# Nanobody edits against a ribonuclease P protein

The target is the ribonuclease P protein component from Prevotellaceae.

Target sequence: MSEQKTFTLPKQERLCSRTLIEQLFLGHSQHKKEWPVRVVYQVVKRKDEDDAQAEVLMSVSKRYFKRAVKRNLVKRQLRESYRLHKAILTDVLALHPDTKILIAFIWLSGQTYDSVKVEKAVKAALEKIVDSLEQ

Starting nanobody, numbered sequentially along the chain: QVQLVESGGGLVQAGDSLRLSCAASGLTSDIYTMGWFRQAPGREREFVASIILDLDLQYGTDSVKGRFAISRDNAKNTMYLQMNSLKPEDTAVYYCAASRGFTLRSGYQYWGQGTQVTVSS

Computed backbone of the complex, before any changes:
């Protein structure tokens, strides 16, 4: 797998606010599953033009992988997959400039997969999110 | 089989501290949230505090924020509730609970039998 570009999300696209993370898990969020990934997401108010359209976090639990090398591999796959396909979501959000979406990508499997499989799951999850927004 | 057993309850005076334990066995990989609830006589069971395990994200109801905290010993499969600055209003049976969901306040499927905490004035 080639990793020629950065694997980090820009700081403004990273979901880091304790308050927003709590809000995401307090019971008004939607859930979609595209195995081996679950997404938990919620639409919120976007402050201004400098605010991001979407903020994301990637969760890979120690319960699935005791070794950090495997957890970091999976996190890198998730971030790259999101980076490559986030336009699916952000193109739709451009039509709603006063809204922002919070997303947690949660890994569900005790094994690793090749990057193509992870990419397909992330892309499909983003498509499900967009579909739910248009209803 | 998920089993949760609480211990550490007792009688204490207002202002005291107490630490409850929840010994967990049979936790499956689809348990994502653990929490504490309490029930005073004649009242409905209410949420106290919880943690989403994968995120290490804690949340407590307003009446306990700053006074109660969750900690864990993963080697012992034990969750703790540290209760400081106890008030008579904290008197209740305390229950440990577990959920297959990623929700902080509700949707718990597994419950312990409870441990009594009594706070005298």
């Amino acid at each position: 797998m080639s990793e020629q570009k950065t694997f980090t999300l820009p700081k403004q696209e990273r979901l880091c606010s304790r308050t927003l993370i709590e809000q995401l898990f307090l019971g008004h969020s939607q859930h979609k599953k595209e195995w081996p990934v679950r997404v938990v997401y919620q639409v919120v108010k976007r402050k201004d033009e400098d605010d991001a359209q979407a903020e994301v976090l990637m969760s890979v639990s120690k319960r699935y992988f005791k070794r950090a090398v495997k957890r970091n591999l999976v996190k890198r796959q998730l971030r790259e997959s999101y980076r490559l396909h986030k336009a699916i979501l952000t193109d739709v959000l451009a039509l709603h400039p006063d809204t922002k979406i919070l997303i947690a990508f949660i890994w569900l499997s005790g094994q690793t997969y090749d990057s193509v499989k992870v990419e397909k799951a992330v892309k499909a999850a983003l498509e499900k999110i967009v579909d739910s927004l248009e209803q | 089989q998920v089993q949760l057993v609480e211990s550490g309850g007792g009688l204490v005076q207002a202002g005291d501290s107490l630490r409850l334990s929840c010994a967990a066995s049979g936790l499956t990989s689809d348990i994502y949230t653990m929490g504490w609830f309490r029930q005073a006589p004649g009242r409905e069971r209410e949420f106290v505090a919880s943690i989403i395990l994968d995120l290490d994200l804690q949340y407590g109801t307003d009446s306990v924020k700053g006074r109660f905290a969750i900690s864990r010993d993963n080697a012992k499969n034990t969750m703790y509730l540290q209760m400081n600055s106890l008030k008579p209003e904290d008197t209740a049976v305390y229950y440990c609970a577990a959920s297959r969901g990623f929700t902080l306040r509700s949707g718990y499927q597994y419950w312990g039998q409870g441990t009594q905490v009594t706070v005298s004035s």

Every structure and outcome here comes from computer prediction, not measurement.

## Variant 1

Problem: Does T103R, in CDR3, affect predicted binding?

Solution: It seems to: binding improves greatly, and this variant becomes the reference. Thr103 only grazes the target's Phe25 and Gly27, whereas arginine hydrogen-bonds to the backbone of target Ser29. Its longer reach probably explains the gain, which comes despite binder Leu57 losing contact with target Glu22.

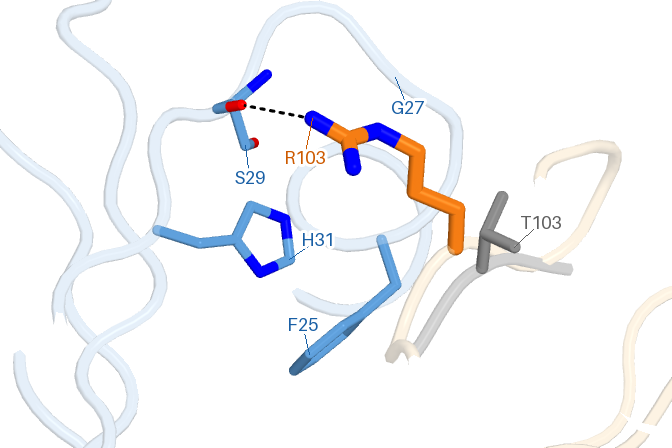
T103R near target Phe25, Gly27, Ser29 and His31, with the old side chain gray, the new one orange and target residues blue. Throughout, dashed lines are the polar contacts of just the one model drawn; the text goes by what most predictions agree on, which may be fewer bonds.

## Variant 2

Problem: Would I regret ordering L57F in CDR2 with R103G and R105H in CDR3?

Solution: Probably; predicted binding gets much worse. The variant cannot be placed reliably on the target. In the reference, Leu57 rests against target Arg18, Ile21 and Phe25, Arg103 makes its hydrogen bond, and Arg105 lies on target Leu26. Any of these could be disturbed, so no single edit takes the blame.

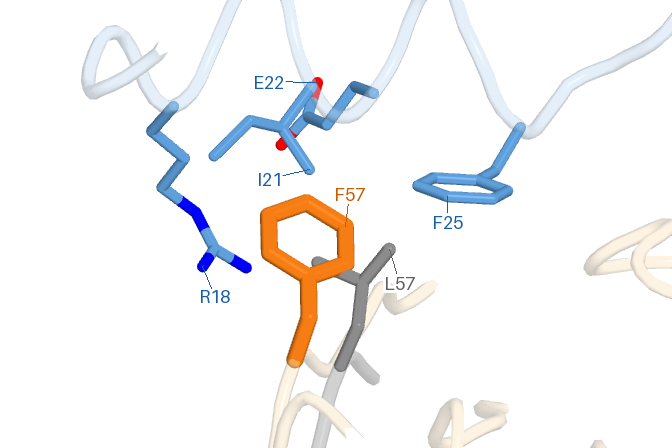
L57F beside target Arg18, Ile21, Glu22 and Phe25.

## Variant 3

Problem: Would L57F alone be worth keeping?

Solution: No, predicted binding declines. The ring still meets target Arg18 and Ile21 but trades Phe25 for Glu22, while binder Phe102 picks up target Val40. Leucine's smaller, branched side chain may fit better against the target's helix.

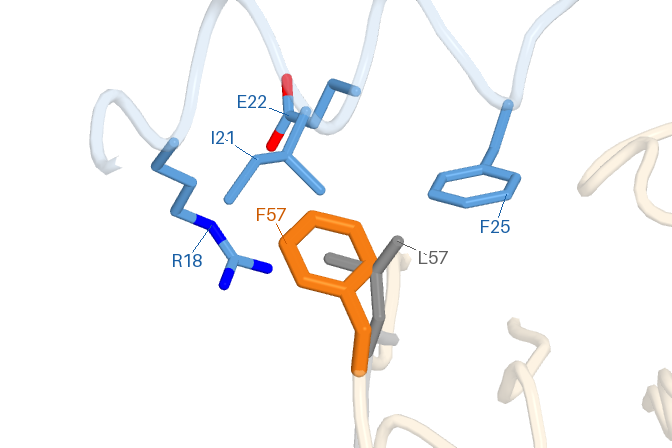
L57F with target Arg18, Ile21, Glu22 and Phe25.

## Variant 4

Problem: Does F102Y, in CDR3, reduce predicted binding?

Solution: Yes, it does. Tyrosine keeps phenylalanine's contacts with target Phe25, Arg38 and Ile106 and adds Val40, so lost contacts are not the explanation. Its hydroxyl may be poorly accommodated in this largely nonpolar patch.

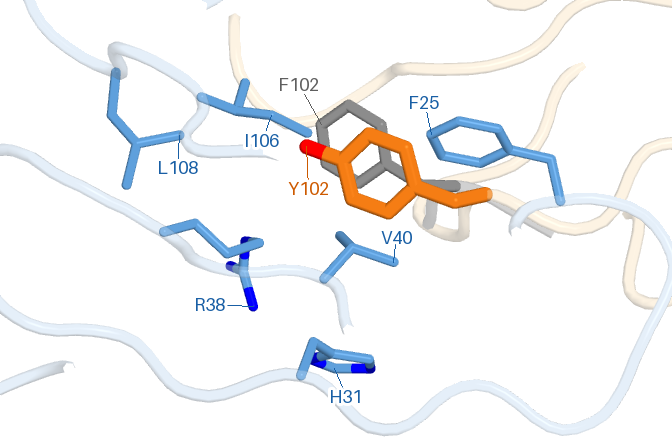
F102Y among target Phe25, Arg38, Val40 and Ile106.

## Variant 5

Problem: Does Y32H, in CDR1, leave predicted binding intact?

Solution: Yes, and it improves it, giving a new reference. Tyr32 leans on target Arg63 and Leu108, which histidine only brushes. Meanwhile binder Leu53 gains a backbone hydrogen bond to target Ser61 and contact with Arg63, and binder Leu55 reaches target Ser59, though binder Asp54 stops resting on Ser61. The smaller ring may let CDR2 settle more favorably.

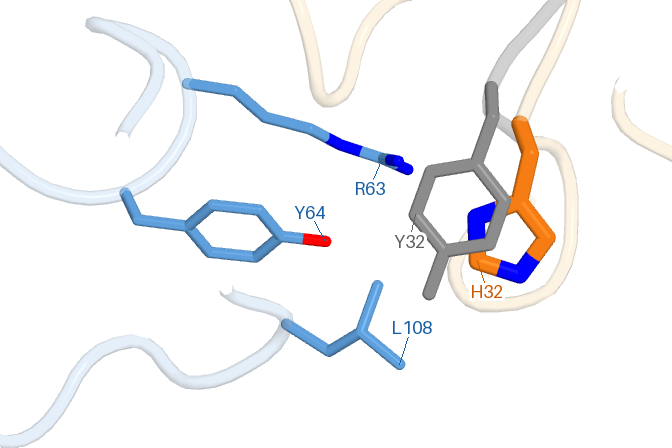
Y32H near target Arg63, Tyr64 and Leu108.

## Variant 6

Problem: Is complex formation favored or disfavored by S29L, Q58T and G101L, one edit in each CDR?

Solution: Favored, in the prediction, and all three carry forward into the reference. Leu29 lies against target Arg63 and Tyr64, where serine hardly reached Arg63. Thr58 keeps the backbone hydrogen bond to target Arg18 and adds a second bond. Position 101 makes no lasting contact before or after. Nearby, binder Leu57 and Leu104 gain target Glu22 and Arg103 gains Gly27, while Phe102 loses target His31. The credit cannot be divided from this variant alone.

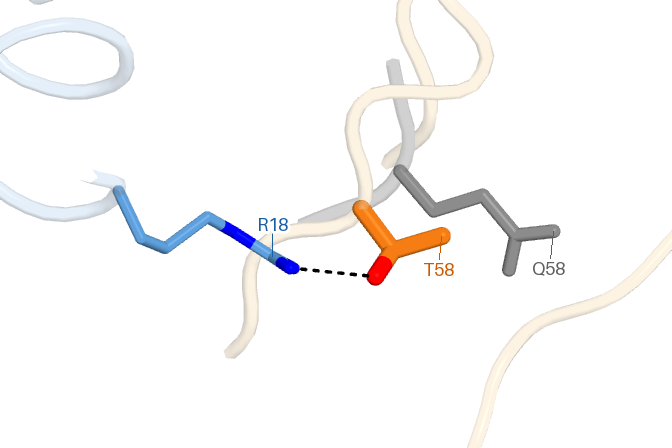
Q58T beside target Arg18.

## Variant 7

Problem: Do H32Q in CDR1 and L57I and Y59W in CDR2 affect predicted binding?

Solution: They seem to: binding weakens sharply. Ile57 keeps target Ile21 and Phe25 but loses Arg18 and Glu22. Trp59 covers target Glu22 and Leu26 as tyrosine did, and Gln32, like histidine, stays peripheral. Binder Asp54 also loses its hydrogen bonds to target Ser59 and Tyr64, suggesting that the combination unsettles CDR2.

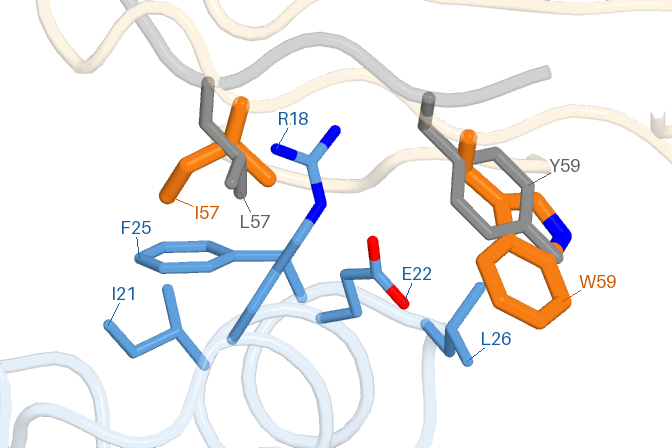
L57I and Y59W along target Arg18, Ile21, Glu22, Phe25 and Leu26.

## Variant 8

Problem: Is L53G, in CDR2, an edit I would regret ordering?

Solution: Probably; predicted binding gets worse. Glycine makes a backbone hydrogen bond to target Ser61 but gives up leucine's contact with Arg63. Neighboring contacts reshuffle, with both gains and losses. Leucine may help by covering the arginine's nonpolar stem and keeping the loop less flexible.

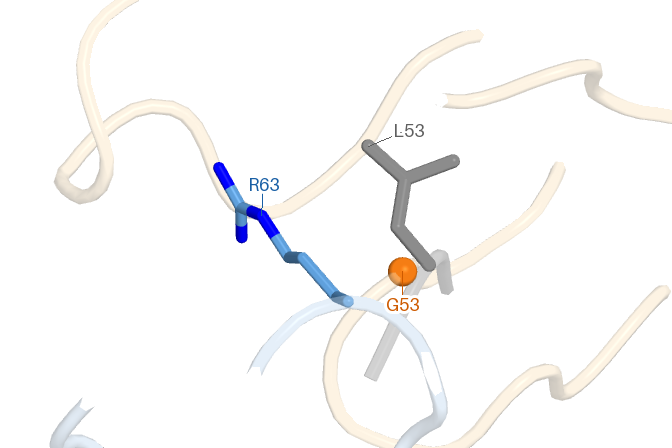
L53G next to target Arg63.

## Variant 9

Problem: If L29S, L57F and F102Y were adopted together, would they be worth keeping?

Solution: No, predicted binding declines. Ser29 gives up leucine's hold on target Arg63 and Tyr64, Phe57 again misses target Phe25, and Tyr102 adds target His31. L57F and F102Y each hurt on their own earlier, so the cost of losing Leu29 remains unclear.

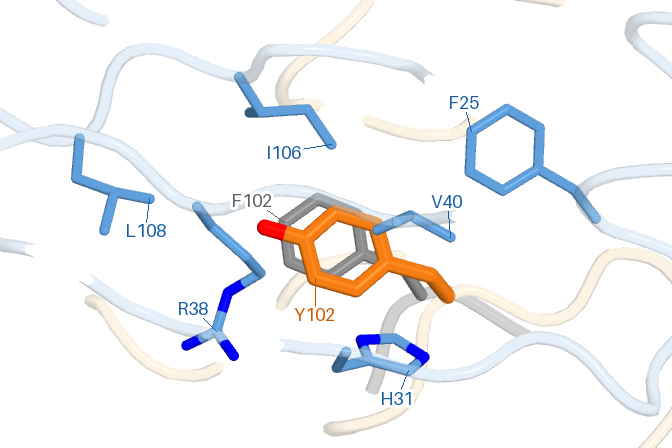
F102Y among target Phe25, His31, Arg38 and Ile106.

## Variant 10

Problem: Does Y59D, in CDR2, reduce predicted binding?

Solution: Yes, it reduces it. Tyr59 rests on target Glu22 and Leu26. Aspartate gives up that contact and puts a negative charge near Glu22, so repulsion is a likely cause. A new backbone hydrogen bond from binder Leu29 to target Arg63 does not compensate.

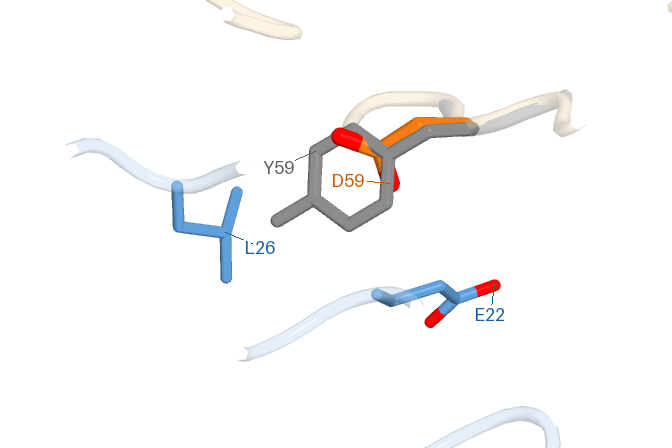
Y59D near target Glu22 and Leu26.

## Variant 11

Problem: Do Y59F in CDR2 and F102L and R105G in CDR3 leave predicted binding intact?

Solution: No, they impair it. Phe59 and Leu102 keep their predecessors' target partners, but Gly105 loses target Leu26, and binder Leu104 loses target Glu22. Those losses, or a looser fit from the smaller Leu102, could be responsible.

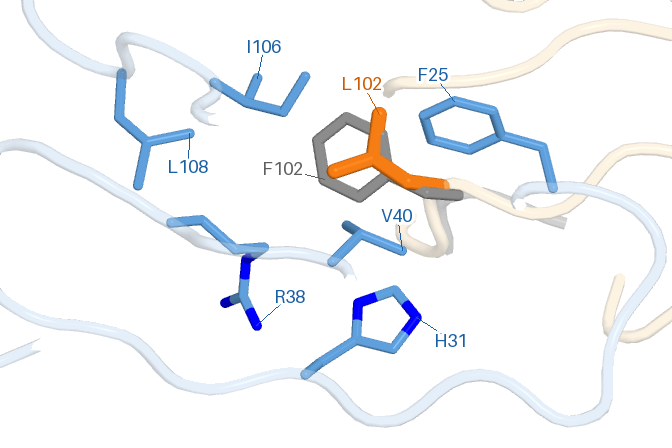
F102L among target Phe25, Arg38 and Ile106.

## Variant 12

Problem: Is complex formation favored or disfavored by L55Q, in CDR2?

Solution: Strongly disfavored in the model, which finds no dependable arrangement for the pair. The binder's Leu55 nestles against the target's Phe25, Leu57 and Ser59. Glutamine is similar in size but polar, which suggests that this spot needs a hydrophobic side chain.

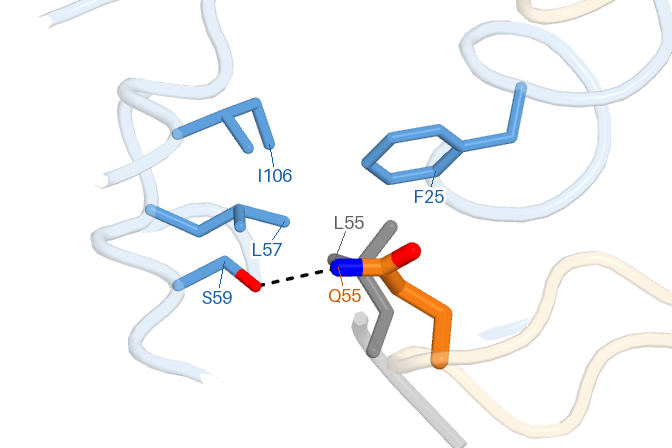
L55Q facing target Phe25, Leu57, Ser59 and Ile106.

## Variant 13

Problem: Does L104F, in CDR3, affect predicted binding?

Solution: It doesn't appear to, and the reference keeps leucine. Both side chains lie against target Glu22, Phe25 and Leu26, and the backbone-to-backbone hydrogen bond with Phe25 survives. There seems to be room for a ring but no reward for it.

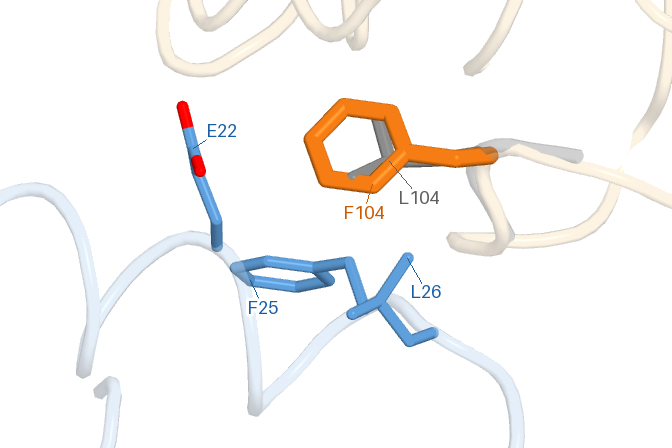
L104F against target Glu22, Phe25 and Leu26.

## Variant 14

Problem: Would I regret ordering the CDR2 reversion T58Q?

Solution: Not really; predicted binding is about the same, though Thr58 stays in the reference. Glutamine loses both hydrogen bonds to target Arg18 and only skims it and Glu22. Those bonds therefore look dispensable, and variant 6 probably owed more to its other edits.

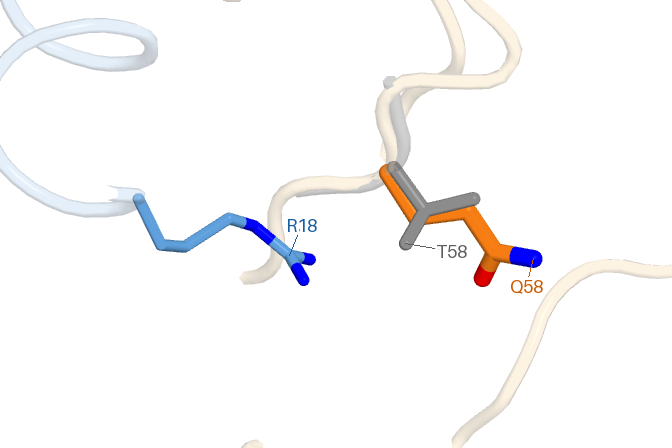
T58Q beside target Arg18.

## Variant 15

Problem: Would D54E and L55F in CDR2, with R103S in CDR3, be worth keeping?

Solution: No, predicted binding declines. Glu54 retains the salt bridge to target Arg63 and the hydrogen bond to Tyr64, and touches more residues, but loses the backbone bond to Ser59. Phe55 adds target Ile106, while Ser103 loses target Gly27. Shortening Arg103 is a plausible cause given variant 1, but it is not isolated here.

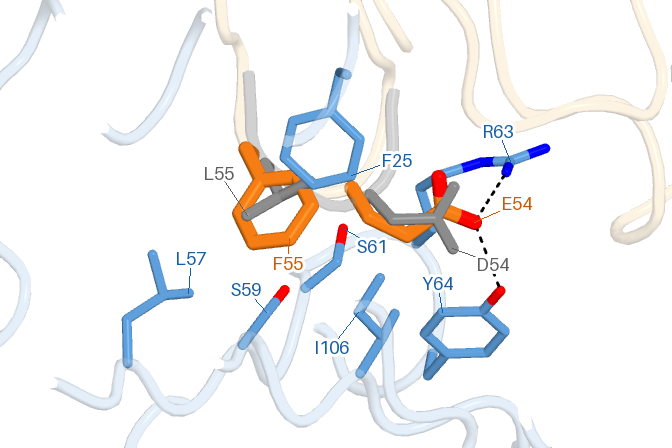
D54E and L55F near target Phe25, Leu57, Ser59, Arg63, Tyr64 and Ile106.

## Variant 16

Problem: Does Y59N, in CDR2, reduce predicted binding?

Solution: No, binding holds, and the reference is unchanged. Asparagine loses target Leu26 and scarcely meets Glu22. Since this neutral counterpart of aspartate is tolerated, Y59D probably suffered from its charge more than from the missing ring.

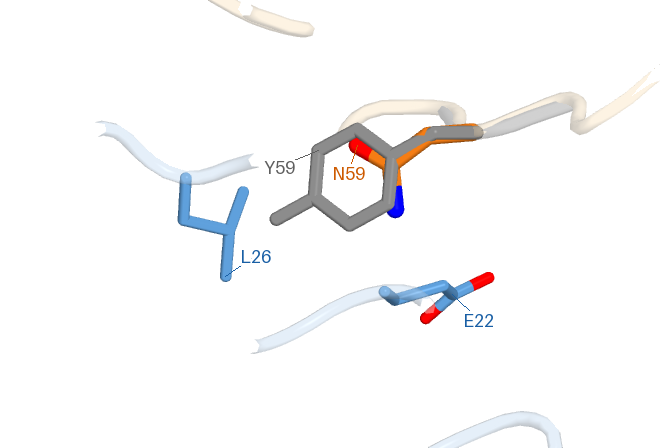
Y59N near target Glu22 and Leu26.

## Variant 17

Problem: Do I52W in CDR2 and F102L and L104I in CDR3 leave predicted binding intact?

Solution: No, they impair it severely, leaving no trustworthy model of the complex. Ile52, Phe102 and Leu104 all touch target Phe25 in the reference. Reshaping three of its neighbors at once may spoil the fit, although their separate effects are unknown.

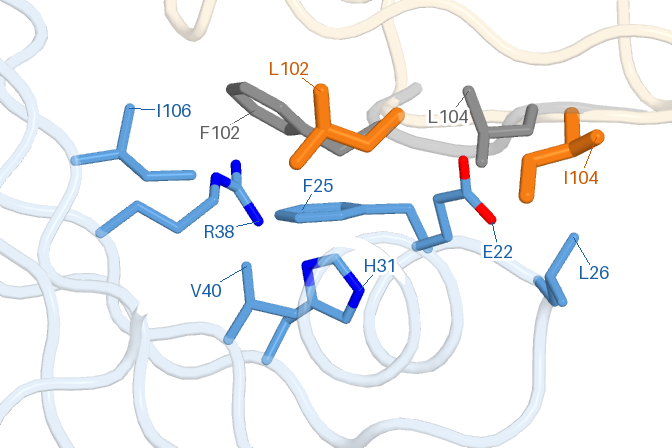
F102L and L104I, laid onto the reference's pose, near target Glu22, Phe25, Leu26, Arg38 and Ile106.

## What the target wants

The best design is variant 6, carrying S29L, Y32H, Q58T, G101L and T103R. Its interface is confidently modelled, and it is predicted to bind far better than the starting nanobody.

Final sequence: QVQLVESGGGLVQAGDSLRLSCAASGLTLDIHTMGWFRQAPGREREFVASIILDLDLTYGTDSVKGRFAISRDNAKNTMYLQMNSLKPEDTAVYYCAASRLFRLRSGYQYWGQGTQVTVSS

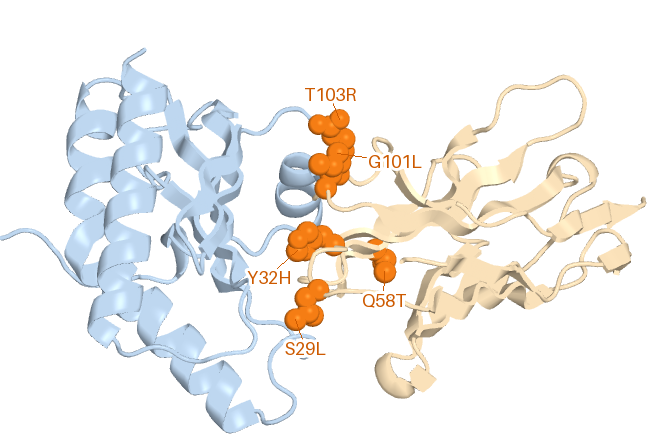
The final complex, with the target pale blue, the binder pale orange and the side chains changed from the start as orange spheres.

The predictions favor a hydrophobic cluster around target Phe25, built from binder Ile52, Leu55, Leu57, Phe102 and Leu104. Leucine suits 55 and 57, phenylalanine suits 102, and 104 accepts either. At the cluster's edge, they favor a long arginine at binder position 103, reaching toward the target's Gly27 loop.

Around target Arg63 and Tyr64, the favored design offers Asp54 for a salt bridge and hydrogen bond, Leu53 and Leu29 for nonpolar contact, and histidine in place of tyrosine at 32. Binder positions 58 and 59 are more forgiving.

The predictions argue against a polar side chain at binder position 55, phenylalanine at 57, tyrosine at 102, glycine at 53, and a negative charge at 59 beside target Glu22.